# Designing a minibinder against acylphosphatase

The target is acylphosphatase: MLPKHYRSQRVCRSVCERVAACQAFRSTMSSEDLMSVDYEVYGRVQGVFFRKYTQAEGKRLGLVGWVQNTDAGTVQGQLQGPSSKVKEMQEWLQSTGSPQSKIMKAEFKNEKKIQSLDHSTFKIVRP

The starting binder is: QFLPFSRRFQRRMLRYLRRIIRRLGRRRAYRYFRRYYRQNGGYDEYYDDVEDIFLFFLRYLRQLQ

All structures and binding outcomes here are computed predictions, with nothing measured at the bench.

## The binder's third helix and the target's Gly47 loop

With Phe2→His/Asp49→Asn/Arg59→Ser, the binder is predicted to hold the target less avidly. In the starting complex, binder Phe2, in the N-terminal loop, rests against target Val48 and Gln100. On the binder's third helix, Asp49 lies against target Phe49 and forms a salt bridge with target Lys52, while binder Arg59 hydrogen bonds to the backbone of target Gln46. The variant cannot be placed reliably on the target, and any of the three changes could be responsible. The starting sequence remains the working design.

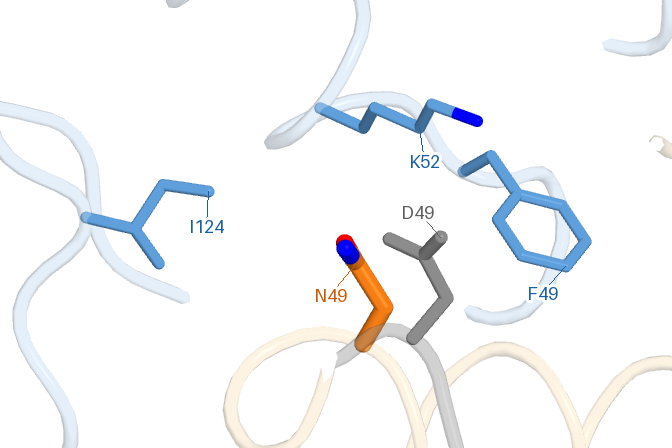
Binder Asp49→Asn beside target Phe49, Lys52 and Ile124, with the old side chain in gray, the new one in orange and target residues in blue. Only one of the repeated predictions is pictured each time, with dashes for its possible hydrogen bonds; only those that persist from model to model count as bonds in the text.

From what the model says, Asp52→Ser likely diminishes binding. Binder Asp52, on the third helix, sits against target Gly47 and Phe49, hydrogen bonds to their backbone and pairs with target Arg51. A carboxylate suits a site that offers both loop amides and a positive charge. Serine is shorter and neutral, so it probably cannot serve both, and no convincing bound arrangement emerges. Asp52 stays.

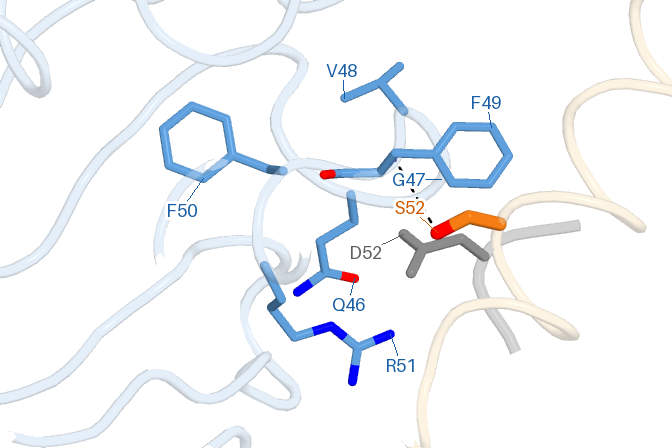
Binder Asp52→Ser with target Gln46, Gly47, Val48, Phe49, Phe50 and Arg51.

Following Asp48→Pro, the modelled complex is less stable. Binder Asp48 lies near the start of the third helix, where its backbone hydrogen bonds to target Arg126. Proline restricts the backbone and removes a negative charge near a basic surface. Either could matter, but the variant's position is too uncertain to tell, and the change is dropped.

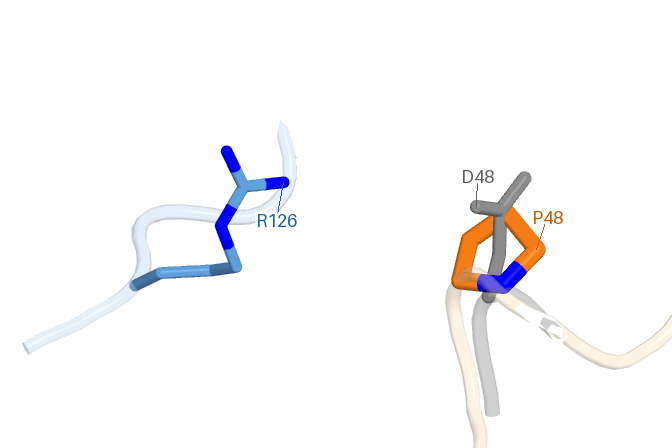
Binder Asp48→Pro with target Arg126.

Asp52→Arg/Arg59→Phe seems to hurt predicted binding badly. Arginine at binder position 52 would bring a long, positive side chain to target Arg51, where the aspartate supplies a countercharge. Phenylalanine at binder position 59 has no side-chain donor for the backbone of target Gln46. Repulsion and lost hydrogen bonds are plausible causes, though there is no trustworthy complex to inspect. Neither change is kept.

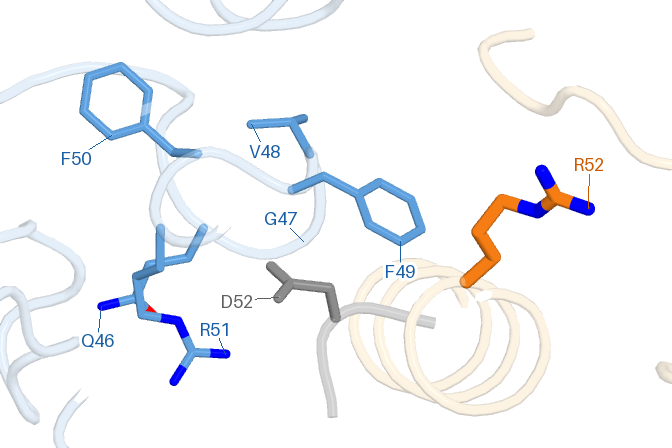
Binder Asp52→Arg, superimposed on the working design's pose, with target Gln46 through Arg51.

Binding after Glu51→Asn is expected to be much weaker. Binder Glu51, on the third helix, shares target Arg51 with its neighbour Asp52. The shorter, neutral asparagine cannot reproduce that salt bridge, and the binder no longer docks in a definite way. Because this change comes alone, it is good evidence that the glutamate matters even with another acid next door. Glu51 is retained.

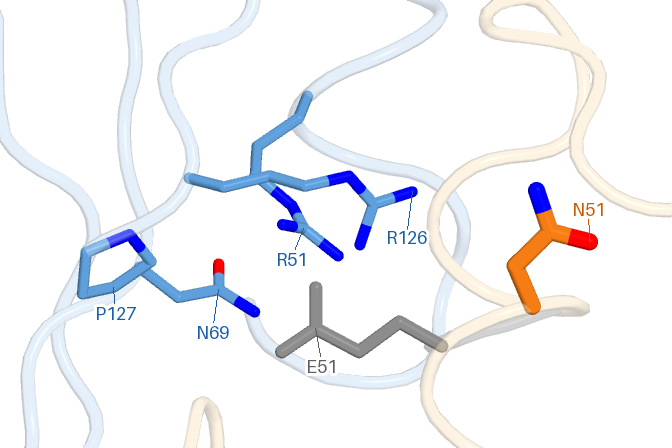
Binder Glu51→Asn with target Arg51, Asn69, Arg126 and Pro127.

With Glu51→Ala/Arg59→Leu, the modelled binder may well bind far less avidly. Alanine removes the charge that pairs with target Arg51, and leucine cannot make the side-chain hydrogen bond to target Gln46. The bound geometry is again unresolved. Since replacing binder Glu51 alone is already so costly, this variant says little about position 59. The working design is unchanged.

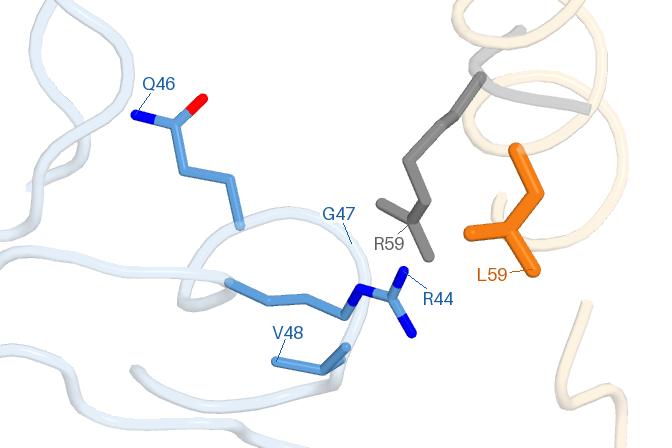
Binder Arg59→Leu, overlaid on the working design's pose, with target Arg44, Gln46, Gly47 and Val48.

## The binder's first helix and N-terminal loop

According to the model, Phe9→Met likely enhances binding. Binder position 9 is in the first helix, and neither residue makes a lasting contact with the target. A flexible methionine might let the binder's helices settle differently, but the contacts do not explain the gain. The backbone hydrogen bond from binder Asp48 to target Arg126 actually disappears, which suggests that losing it is not enough to explain the earlier proline result. Met9 enters the working design.

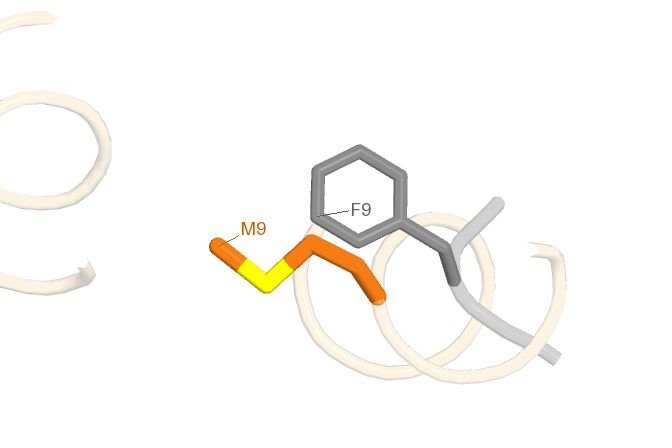
Binder Phe9→Met, with no target residue near enough to be drawn.

Following Phe2→Ala/Leu3→Met/Phe56→Val, the complex is computed to be less stable. In the working design, binder Phe2 nestles against target Val48, Phe49 and Gln100, and binder Leu3 also leans on target Phe49. Neither Ala2 nor Met3 keeps a consistent contact. Binder position 56, on the third helix, only grazes target Gly47 before and after. The likeliest cause is lost hydrophobic cover around target Phe49, although the changes are not separated. All three are discarded.

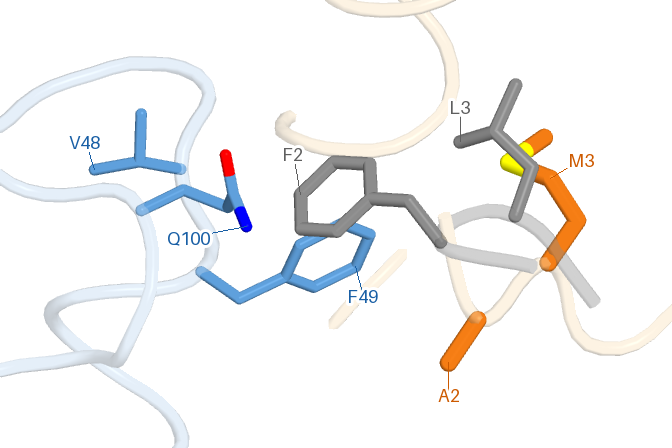
Binder Phe2→Ala/Leu3→Met with target Val48, Phe49 and Gln100.

## The third helix and the rim of the interface

Tyr32→Arg/Phe56→Tyr seems to matter little for predicted binding. Binder position 32, in the second helix, has no persistent target partner as either residue. At binder position 56, adding a hydroxyl to the ring leaves the same marginal contact with target Gly47. Neither change is carried forward.

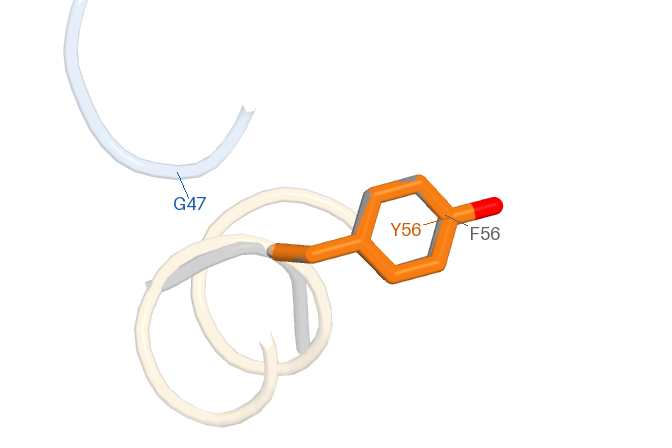
Binder Phe56→Tyr with target Gly47.

Predicted binding after Phe56→Gly is about the same. Binder position 56 still just brushes target Gly47 with its whole side chain gone. The ring therefore appears to contribute little, and even glycine, usually unfavorable within a helix, is tolerated. The working design keeps its phenylalanine at this step.

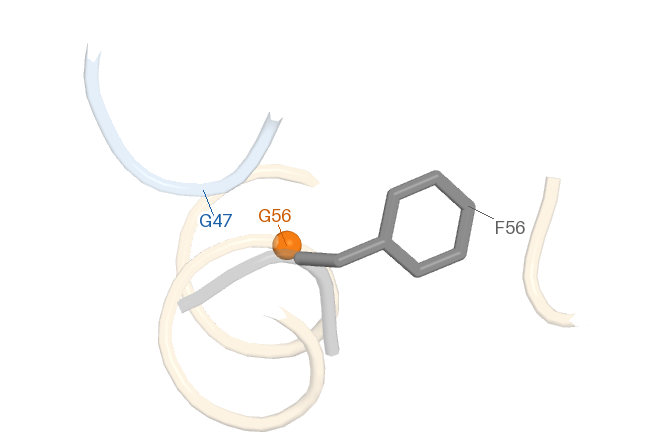
Binder Phe56→Gly with target Gly47.

With Gly25→Pro/Phe56→Tyr/Gln63→Glu, the binder is predicted to bind more avidly. Binder Gln63, near the end of the third helix, has no regular partner, whereas Glu63 forms a salt bridge with target Arg44. That arginine also lies close to binder Arg59, so the new acid may ease an encounter between like charges. Binder Tyr56 still only skims target Gly47, and binder Pro25 makes no stable target contact, though it could stiffen the loop between the first two helices. The salt bridge is the most visible explanation, but it is not tested alone. All three changes join the working design.

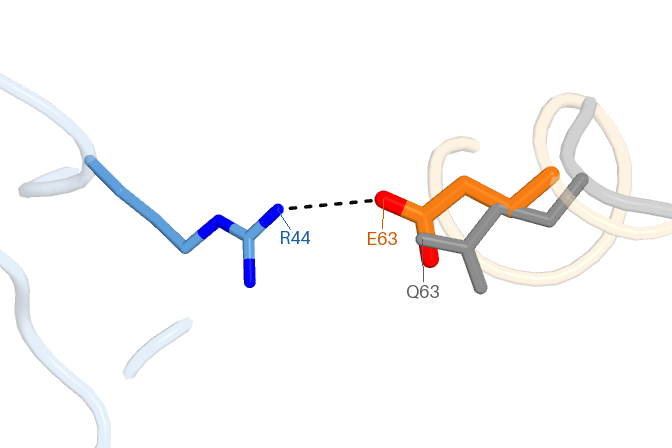
Binder Gln63→Glu with target Arg44.

## The contact with target Gln46 to Arg51

The model indicates that Asp52→Met/Leu55→Gln/Tyr56→Gln likely diminishes binding sharply. In the working design, binder Asp52 hydrogen bonds to the backbone of target Gly47, Val48 and Phe49 while pairing with target Arg51. Methionine can replace none of that polar chemistry. One helical turn along, binder Leu55 lies against target Gln46 and Gly47, and glutamine makes that position polar. No dependable complex results. Given the earlier serine variant, I suspect the loss of Asp52 most, though the other changes may contribute. The variant is set aside.

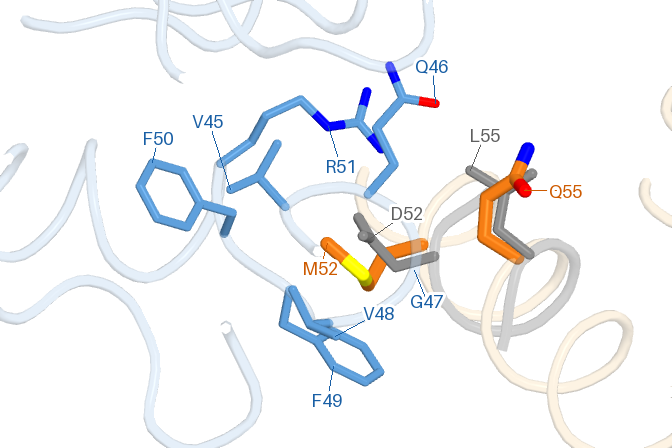
Binder Asp52→Met/Leu55→Gln, superimposed on the working design's pose, with target Val45 through Arg51.

Following Phe2→His/Asp52→Met/Leu55→Phe, the predicted complex is far less stable. The carboxylate at binder position 52 is again missing. Binder Phe2, now against target Phe49 and Gln100, gives way to a more polar ring, and binder position 55 gains bulk beside the target loop. With the binder's placement uncertain, these effects cannot be apportioned, but every variant lacking Asp52 fares worse. None of the changes is adopted.

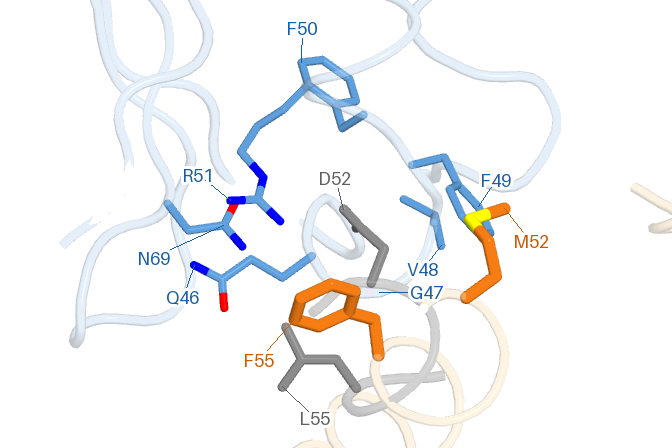
Binder Asp52→Met/Leu55→Phe, overlaid on the working design's pose, with target Gln46 through Arg51 and Asn69.

## The scaffold behind the binding face

Phe5→Ile/Met13→Leu seems to help predicted binding. Binder position 5 is in the N-terminal loop and position 13 in the first helix, and neither engages the target consistently before or after. However, binder Pro4 now settles against target Phe49. These exchanges of one hydrophobic residue for another may reposition the loop so that the proline ring meets the aromatic surface. Both are carried forward, with their separate contributions unknown.

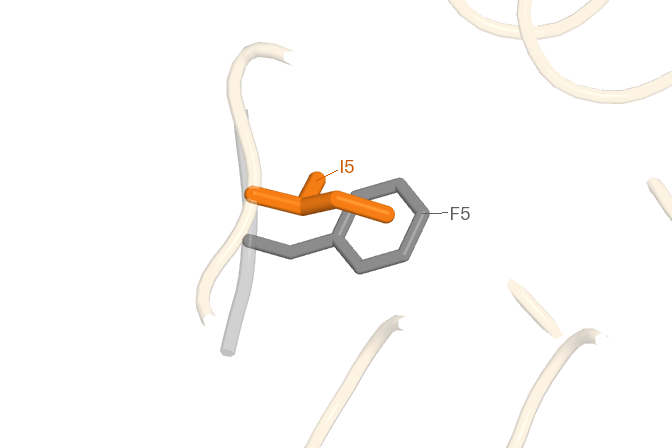
Binder Phe5→Ile, with no target residue close enough to show.

Binding after Leu24→Tyr/Tyr30→Phe/Tyr43→Asp is computed to be much stronger. Binder positions 24 and 43 lie in loops and position 30 in the second helix, all without sustained target contact in either form. Elsewhere, binder Asp48 gains a backbone hydrogen bond to target Arg51, while binder Asp52 loses its bond to the backbone of target Val48 and binder Leu55 loosens its contact with target Gly47. This suggests a small reseating of the third helix, and the added negative charge may suit the basic site. The contacts alone do not account for so large a gain. The working design takes all three changes.

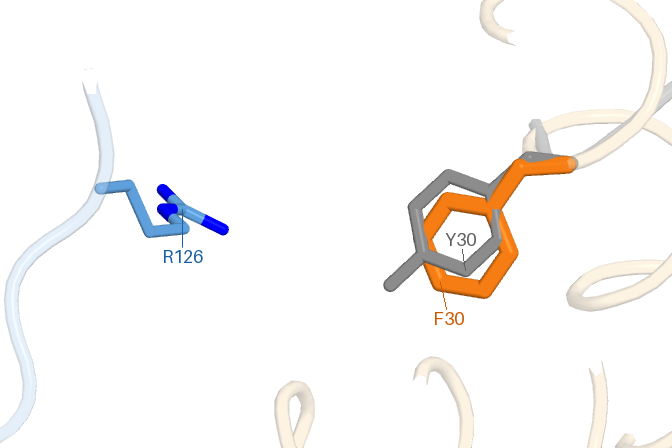
Binder Tyr30→Phe with target Arg126.

## The face opposite target Arg44 and Arg51

With Glu51→Asp/Leu55→Asp/Arg59→Glu, the binder is expected to bind far less avidly. Aspartate at binder position 51 keeps the charge but may fall short of target Arg51. Binder Leu55 lightly touches target Gln46, Gly47 and Asn69, none of which offers an acid a countercharge. Binder Arg59, despite its like charge, lies against target Arg44 and hydrogen bonds to the backbone of target Gln46, a bond that glutamate could not donate. These remain inferences, since the changes come together and the variant has no well-defined bound position. The working design stands.

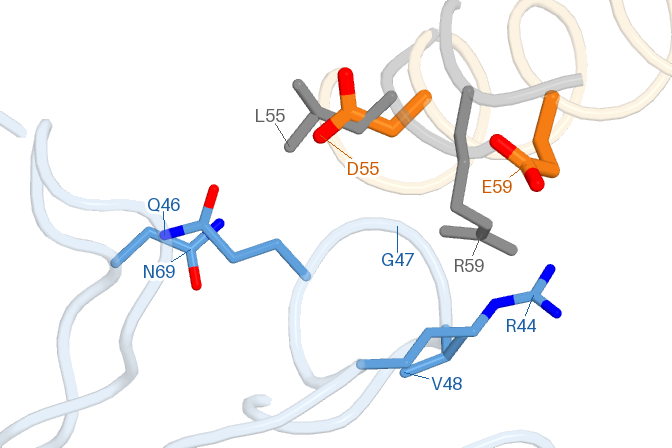
Binder Leu55→Asp/Arg59→Glu with target Arg44, Gln46, Gly47, Val48 and Asn69.

## The interface as a whole

The best design overall is: QFLPISRRMQRRLLRYLRRIIRRYPRRRAFRYFRRYYRQNGGDDEYYDDVEDIFLYFLRYLRELQ

It carries Phe5→Ile/Phe9→Met/Met13→Leu/Leu24→Tyr/Gly25→Pro/Tyr30→Phe/Tyr43→Asp/Phe56→Tyr/Gln63→Glu. Its interface is modelled with confidence, and its predicted binding is far better than that of the starting binder.

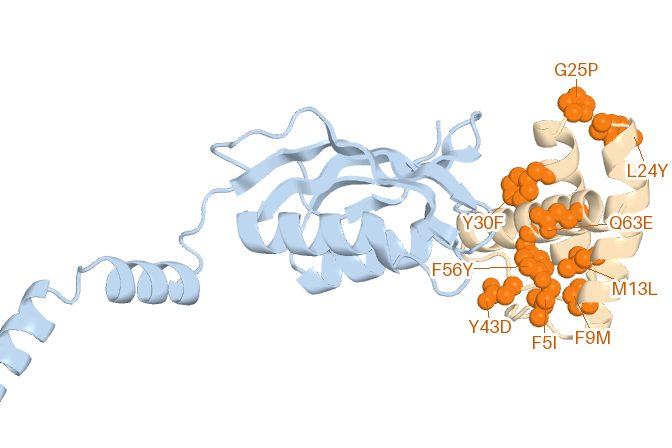
The whole final complex, with the target in pale blue, the binder in pale orange and side chains that differ from the start as orange spheres.

The predictions favor a helix with precisely placed acids. Binder Asp52 meets the backbone of target Gly47 and joins binder Glu51 and Asp48 around target Arg51. Replacing any one of these three, in the ways tried, weakens predicted binding. On the flanks, binder Asp49 pairs with target Lys52 and binder Glu63 with target Arg44. Binder Arg59 supplies a hydrogen bond to target Gln46 and looks worth keeping, although it is never changed alone.

The predictions also favor nonpolar cover for target Phe49, provided in the best design by binder Leu3 and Pro4, while binder Tyr47 rests against target Arg126. Binder Phe2 contributes cover in earlier designs but is not among the final contacts. Binder position 56 is permissive, and changes behind the binding face are worth exploring, since most of the improving variants alter only such positions.

The things to avoid are neutral or positive residues in place of the central acids, proline at binder position 48, and stripping the N-terminal loop of its hydrophobic contacts. Adding negative charge indiscriminately is also disfavored: on this basic surface, the predictions prefer acids with the position and reach to meet a particular partner.